A binder for this site on the SIS domain-containing protein from Holdemania had to meet several kinds of chemistry at once. Aromatic rings lay close to positively charged side chains and polar backbone groups, so covering the hydrophobic surface risked taking water away from groups that would then need new partners. All structures here were modeled rather than measured, and every effect on binding should be read as a prediction drawn from them.

Target sequence: MNIRERLRNTHSLSANERTIAEYLLNQTTEAVGMDYHQLAERCHVSVSCVFRLCRKLEVKGFNELKLRLSKELNEELSRYRNVDFSMPFGADDSLESLTNSLANVYKQTIDDTIRMLDIQEFKAVVSVLTQAPRIFFIGSGSNLLIGQSLMQKLQEIGVNIHVPSEFADGRLVCSSAEAGSAALVVSYAGISSYMLECVKELRLRKVKIILISSRLDQKLHYFADYRLYLCSKENPQMKIANFSSSCSAQFLCDLLFSAYFQQNYERFWQYRKKKTYL

Starting minibinder, 93 residues: GDDDEEDEAVDKLILDTLQEKLEIAKKIKDSEDRDNRVWFVVVDGIDVVKEKKSKKDVDDFKNQVEKFLKENSKLFSDIFKKALRDEVEEQLS

This is the structural model for those sequences.
């Protein structure tokens, strides 16, 4: 969902926050020329309402909101509309219709993940990963399978990361982590007390925490050093499967691998080739 | 083991995290981005301290935010400082 759609459809907005949202939608060209003080004054609301709106929209602040609004204002290409991330097909749909519907979920998921990507934050994450003495992948359930996929790709270029098995207590792994290590923490579809305990242990150990999450477990975000956002648009209570969340998480991990590889492209390529001949 | 020592380590973590993130945020050169980051760090921390709350933890959090604003008063407008103080009081009262 693009930023204009989020402005229309976020149901948790207060009356004053809705006033700002409607001004942004109706007077976009004027609004993108303002700072947050000017916007608050124009809408006759406190500056806190602008900050609350930005937080509920999951943007870093009004500067990011303006940039995304400006970008969307200039977009002329059609987008995939009416994509149902939770129930992408019905019982009576033909296989052809089902195929197309699921493909559209994946295409929209990748596009939305890219739109949420902060390139400067992403570059910082790659730098942390390349410099860390150890890298951990922390997740639960199906997220561990995504971590194992990343681990296999990195292992083929001579880079080892630790993905605790589903039978290991990840909290114990976190509590013994070496200071200065980096942790990729993948969490979506709500808060888990297990994940929060892991993140707190990592913080106590002075591990750099890279949170890959759908929206906002504010408690996990509080402890994170870096944030990458998943497109997670399934209704957690009424979904067939985690089509969007899993696709987004896999895409981000593959992008991290690719950017990591790129940091020393020729060395990793030679390692990959040498392993093939041996 | 000492249960009080474990509880104090968790309480200290919330306040140490707040301090660390605020020190990073104040170094942001763009004043609007800096204001947003400071506000988000504080409000995210409010959500954490509310769940763990004792009155002491809430008071310590409030005092640390106020100390930060006083020590860095020249970086922030009076409007921003008032808005942040009001938000902290509203959410933690």
């Amino acid at each position: 969902m693009n930023i204009r759609e989020r402005l229309r459809n976020t149901h948790s907005l207060s009356a004053n926050e809705r006033t700002i949202a409607e001004y942004l939608l109706n007077q976009t060209t004027e609004a993108v020329g303002m700072d947050y003080h000017q916007l608050a004054e124009r809408c006759h609301v406190s500056v806190s309402c602008v900050f609350r709106l930005c937080r509920k929209l999951e943007v870093k602040g009004f500067n990011e909101l303006k940039l995304r609004l400006s970008k969307e204002l200039n977009e002329e290409l059609s987008r995939y509309r009416n994509v149902d991330f939770s129930m992408p097909f019905g019982a009576d749909d033909s296989l052809e219709s089902l195929t197309n519907s699921l493909a559209n979920v994946y295409k929209q998921t990748i596009d939305d993940t890219i739109r949420m990507l902060d390139i400067q934050e992403f570059k910082a994450v790659v730098s942390v990963l390349t410099q860390a003495p150890r890298i951990f992948f922390i997740g639960s359930g199906s997220n561990l399978l995504i971590g194992q996929s990343l681990m296999q790709k990195l292992q083929e270029i001579g880079v080892n990361i630790h993905v605790p098995s589903e039978f290991a207590d990840g909290r114990l792994v976190c509590s013994s982590a070496e200071a200065g290590s980096a942790a990729l923490v993948v969490s979506y579809a709500g808060i888990s007390s297990y994940m929060l305990e892991c993140v707190k242990e990592l913080r106590l150990r002075k591990v750099k925490i890279i949170l890959i999450s759908s929206r906002l477990d504010q408690k996990l975000h509080y402890f994170a050093d870096y944030r990458l956002y998943l497109c997670s648009k399934e209704n957690p209570q009424m979904k067939i499967a985690n089509f969007s969340s899993s696709c987004s998480a896999q895409f981000l991990c593959d992008l991290l691998f690719s950017a990591y590889f790129q940091q020393n492209y020729e060395r990793f390529w030679q390692y990959r080739k040498k392993k093939t001949y041996l | 083991g000492d249960d009080d020592e474990e509880d104090e380590a968790v309480d200290k973590l919330i306040l140490d995290t707040l301090q660390e993130k605020l020190e990073i945020a104040k170094k942001i050169k763009d004043s609007e981005d800096r204001d947003n980051r400071v506000w988000f760090v504080v409000v995210d921390g409010i959500d954490v301290v509310k769940e763990k709350k004792s009155k002491k933890d809430v008071d310590d959090f409030k005092n640390q935010v106020e100390k930060f604003l006083k020590e860095n008063s020249k970086l922030f407008s009076d409007i921003f400082k008032k808005a942040l103080r009001d938000e902290v009081e509203e959410q933690l009262s």

In the starting model, the binder's helix 2 ran across target Y36, F51, R55 and N63. Helix 4 met target H37, V47, S48, F51 and R52, while helix 1 reached a separate patch around target R203 and Y222. Each step made one or more swaps in the current lead, meaning the best design up to that point.

## Step 1: N36→S

The swap N36→S, in the binder's helix 2, was computed to be favorable. Asparagine had rested against target F51 and G61 and formed a hydrogen bond to the backbone of target F62. The shorter serine gave up that bond and only grazed these residues and target K60. Nearby, binder W39 exchanged its contact with target R52 for one with S48. A plausible reading was that a small side chain let the helix settle more comfortably against the target, which was worth more than the hydrogen bond. S36 was carried forward.

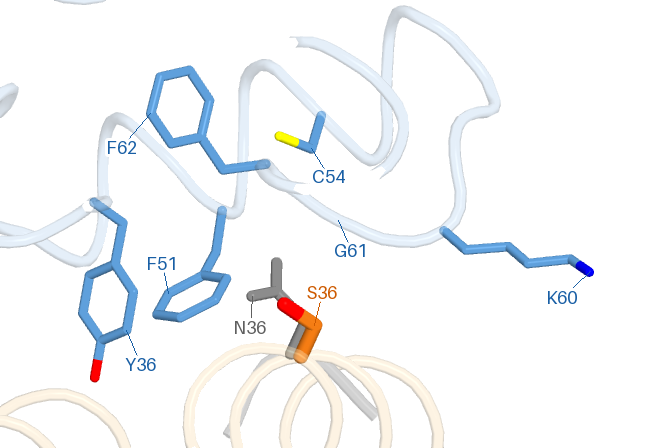
Binder swap N36→S, with the old side chain in gray, the new one in orange, and target Y36, F51, C54, K60, G61 and F62 in blue. Only one of the repeated predictions is pictured each time, with dashes for its possible hydrogen bonds; the text follows the consensus of the predictions, so the two can differ.

## Step 2: L13→Y + F40→N

With L13→Y + F40→N, computed binding went up sharply. In helix 1, leucine had no consistent target partner in the current lead, whereas tyrosine lay against target K200, R203 and F223. In helix 2, phenylalanine had covered target C54, R55, K60 and G61. Asparagine replaced that packing with hydrogen bonds to R55 and the backbone of K60.

An amide may have suited this polar stretch better than a ring that could cover its groups without satisfying them. The swaps were made together, however, so neither could be given the credit alone. Both entered the current lead.

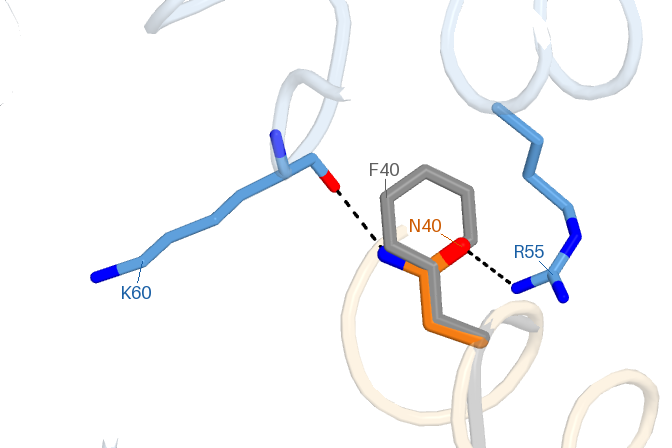
Binder swap F40→N beside target R55 and K60, with the old binder laid onto the new pose.

## Step 3: A83→M

A83→M, in helix 4, was computed to be strongly unfavorable. Alanine had made only glancing contact with target V47 and S48, while methionine pressed against both and reached target F51. Elsewhere, binder W39 lost its contact with target S48, binder E32 its packing against target N63, and binder N40 its hydrogen bond to target R55. The long side chain probably crowded the interface and disturbed the neighboring helix. A83 was retained.

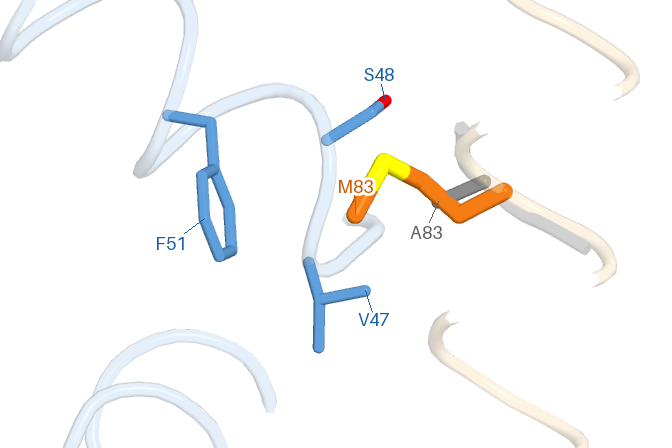
Binder swap A83→M with target V47, S48 and F51.

## Step 4: I79→T

Computed binding went up with I79→T, also in helix 4. Threonine sat against target H37 and V47, just as isoleucine had. A smaller, partly polar side chain may have been a better neighbor for histidine while still offering valine a methyl group, but the contacts did not establish a cause. Helix 1 meanwhile lost contacts, from binder Y13 to target R203 and from binder I14 and T17 to target Y222. The T79 variant became the current lead.

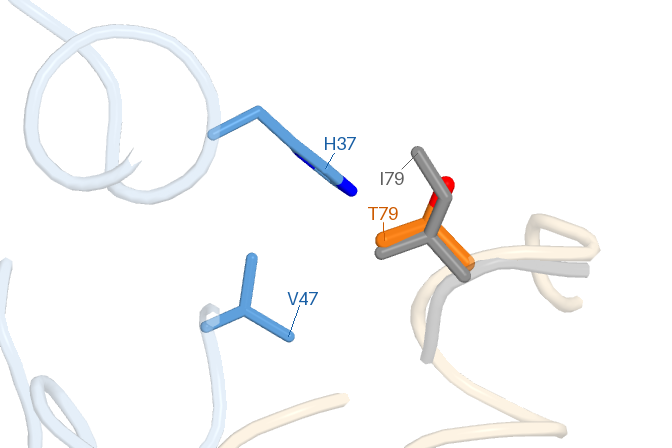
Binder swap I79→T next to target H37 and V47.

## Step 5: S54→G + K74→S

The pair S54→G + K74→S left computed binding about the same. Binder position 54 lay in a loop and position 74 in helix 3, and neither engaged the target consistently before or after. A hydrogen bond appeared between binder E32 and the backbone of target Y36 without a clear benefit. Neither swap was kept.

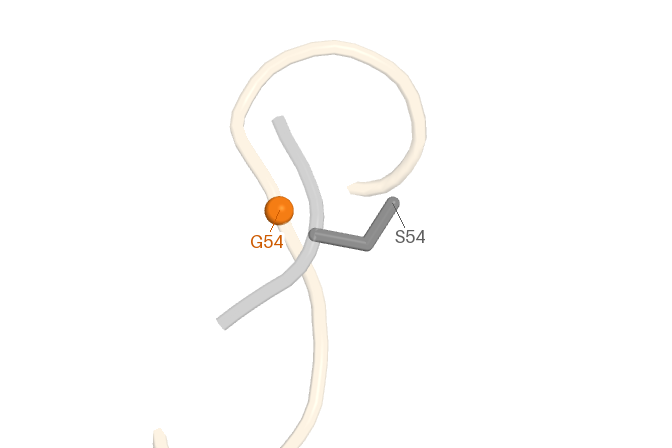
Binder swap S54→G, with no target residue close enough to be drawn.

## Step 6: E90→D

E90→D, in helix 4, was computed to be roughly neutral. Glutamate had formed a salt bridge with target R52. Aspartate, with the same charge but one methylene less, made no lasting target contact. This bridge therefore seemed dispensable, perhaps because binder E87 still paired with the same arginine. The current lead kept E90.

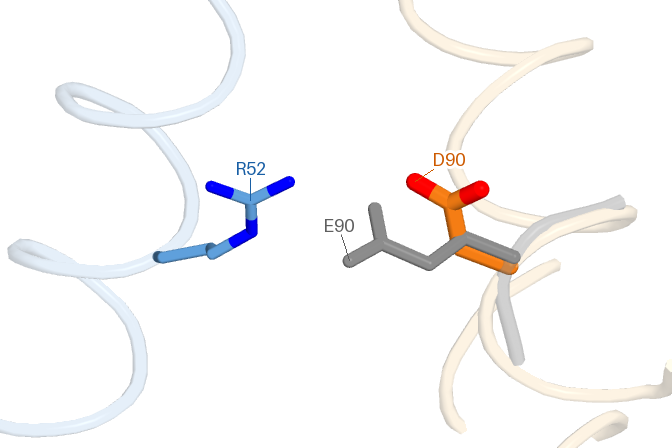
Binder swap E90→D and target R52.

## Step 7: E32→D

Making the same shortening in helix 2, E32→D, had little effect on computed binding. Glutamate had lain against target D35, Y36 and N63 and formed a salt bridge with target K66. Aspartate kept only the packing with Y36, and both acids sat near the like charge of target D35. The lost bridge may have been worth little, as is common where water competes for the charges. The swap was not adopted.

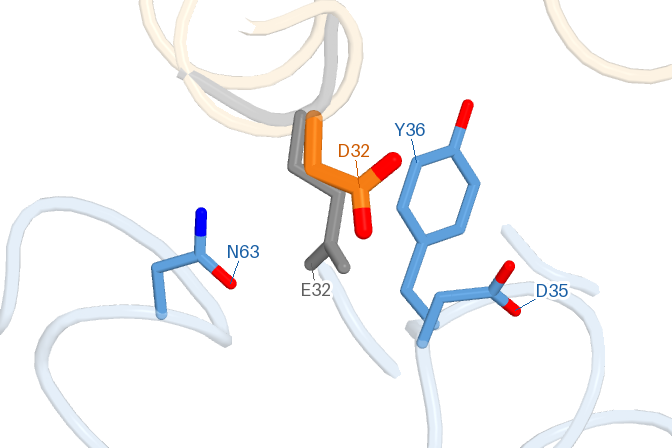
Binder swap E32→D near target D35, Y36 and N63, with the old binder superimposed on the new pose.

## Step 8: D3→S

Computed binding was essentially unchanged by D3→S. This position lay in a loop at the binder's amino terminus, where neither residue had a regular partner on the target. Removing a charge away from the interface apparently mattered little, and D3 stayed.

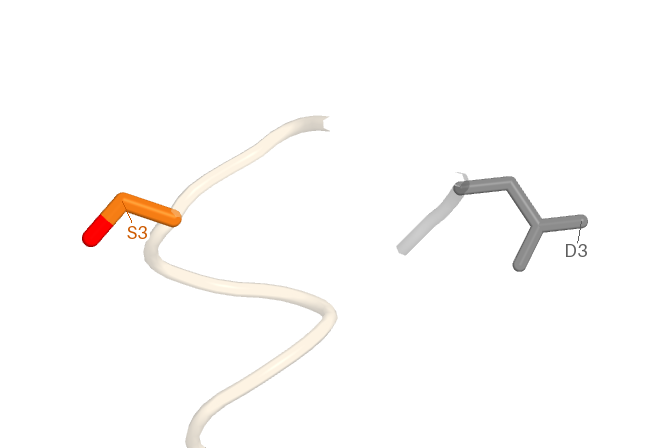
Binder swap D3→S, with the old binder laid onto the new pose and no target residue near enough to show.

## Step 9: V43→A

V43→A, in helix 2, was computed to be about neutral. Alanine still rested against target R55, as valine had, and binder N40 gained a backbone hydrogen bond with that arginine. Valine's extra methyl groups thus appeared unnecessary, although removing them brought no advantage. V43 remained in the current lead.

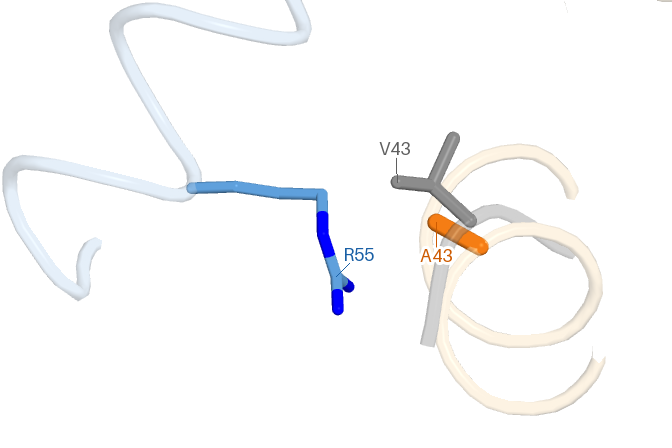
Binder swap V43→A beside target R55, with the old binder overlaid on the new pose.

## Step 10: F80→A

After F80→A, in helix 4, computed binding went down steeply. Phenylalanine had packed against the ring of target F51, whereas alanine merely brushed target Y36. The binder shifted on the target, and its N40 lost the hydrogen bond to target R55. Two aromatic rings in contact can bury a broad nonpolar surface, and this pair probably also held the binder in position for its polar interactions. F80 was retained.

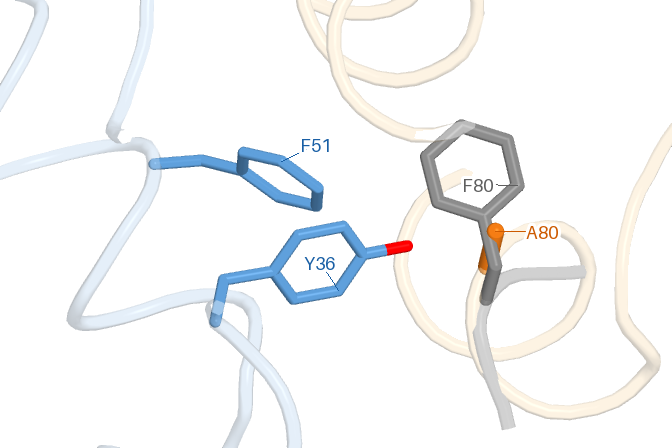
Binder swap F80→A with target Y36 and F51.

## Step 11: E87→L

The helix 4 swap E87→L was computed to be highly unfavorable. Glutamate had formed a salt bridge with target R52, and leucine found no stable contact in its place. The binder moved, and its E90 also lost the bridge to R52. New contacts from helix 1 to target Y222 and F223 did not compensate.

Taken with step 6, this suggested that target R52 could spare one acidic partner but not both, although the changed pose may have added to the cost. The current lead kept E87.

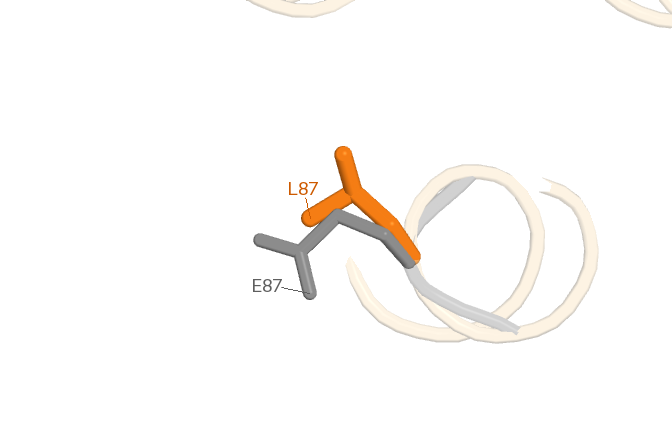
Binder swap E87→L, with the old binder laid onto the new pose and no target residue within drawing distance.

## Step 12: S36→A

With S36→A, computed binding stayed about level. Like serine, alanine made light contact with target F51, K60 and G61, though it no longer grazed F62. Since the hydroxyl could be removed without evident cost, serine's advantage in step 1 most likely came from its small size. S36 was left in place.

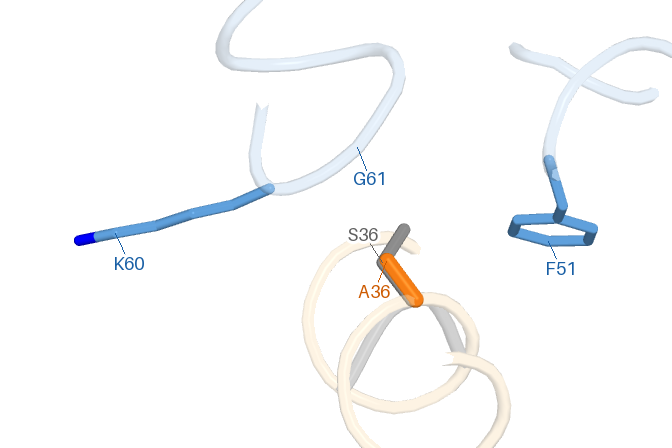
Binder swap S36→A near target F51, K60 and G61, with the old binder superimposed on the new pose.

## Step 13: S36→N

Restoring the starting residue through S36→N was computed to be unfavorable. Asparagine again pressed against target F51 and G61, this time without a hydrogen bond to the backbone of F62. Farther along helix 2, binder D47 lost its salt bridge with target R55. The result agreed with step 1 in a different sequence background and supported the idea that room here was limited. The swap was discarded.

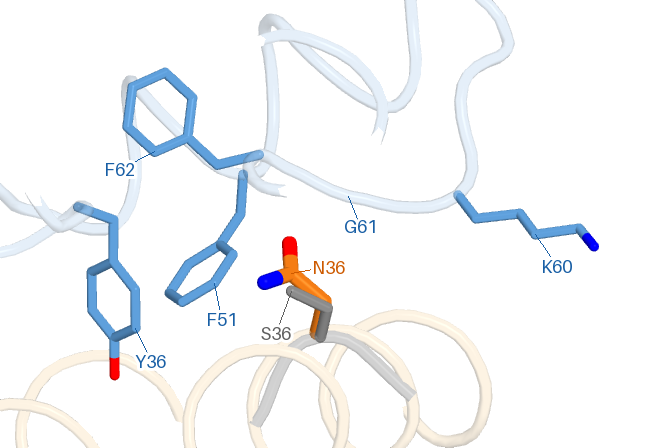
Binder swap S36→N among target Y36, F51, K60, G61 and F62.

## Step 14: S36→E

Computed binding went down by a large margin with S36→E. Glutamate lay against target F51 and G61 and formed a hydrogen bond to the backbone of F62, but the binder changed position. Binder D30 lost its hydrogen bond to target N63, and binder E32 lost both its packing against N63 and its salt bridge with target K66. Fitting a longer, charged side chain into this spot probably cost more than its own contacts returned. S36 was retained.

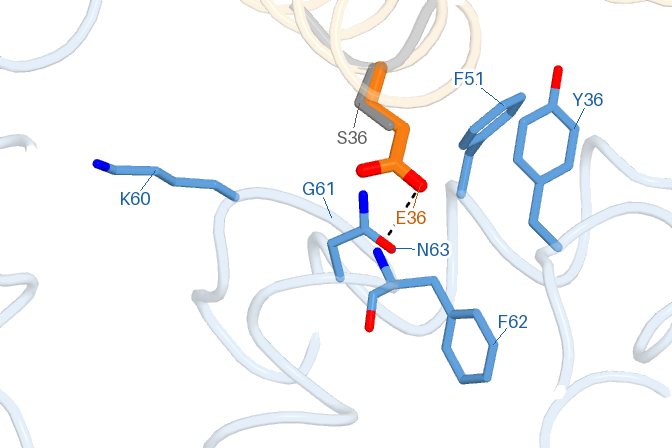
Binder swap S36→E with target Y36, F51, K60, G61, F62 and N63, the old binder laid onto the new pose.

## The resulting design and the target's preferences

The best design overall was the one reached in step 4, carrying L13→Y + N36→S + F40→N + I79→T. Its computed binding was far above that of the starting design, and its interface was predicted with confidence.

Final sequence: GDDDEEDEAVDKYILDTLQEKLEIAKKIKDSEDRDSRVWNVVVDGIDVVKEKKSKKDVDDFKNQVEKFLKENSKLFSDTFKKALRDEVEEQLS

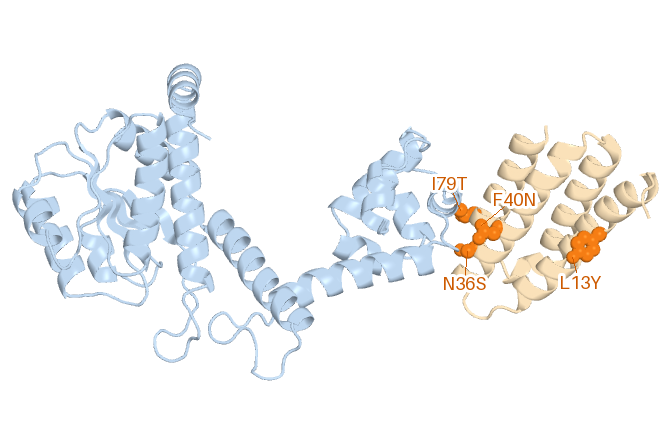
The whole final complex, with the target in pale blue, the binder in pale orange, and the side chains that differ from the start as orange spheres.

Helices 2 and 4 carried the final modeled interface, while helix 1, including Y13, kept no consistent contact. On helix 4, the predictions favored an aromatic ring at binder position 80 against target F51 and an acid at 87 opposite target R52. They also preferred alanine to methionine at 83, and threonine to isoleucine at 79, beside target H37 and V47.

On helix 2, the predictions favored a small residue, serine or alanine, at binder position 36, facing target F51 and G61. Asparagine at 40 supplied hydrogen bonds to target R55 and the K60 backbone, though it was introduced only together with Y13. The model also placed binder W39 against target S48 and F51, binder D44 and D47 with target R55, binder D30 and D33 with target N63, and binder D35 with target Y36, but no swap tested those positions. Shorter side chains were tolerated individually at binder positions 32, 43 and 90.

The changes to avoid, according to the predictions, were added bulk at binder positions 36 and 83, removal of the ring at 80, and a hydrophobic replacement for the acid at 87. The favored binder met the target's central ring with a ring of its own, gave its arginines acidic or polar partners, and stayed small where space appeared tight.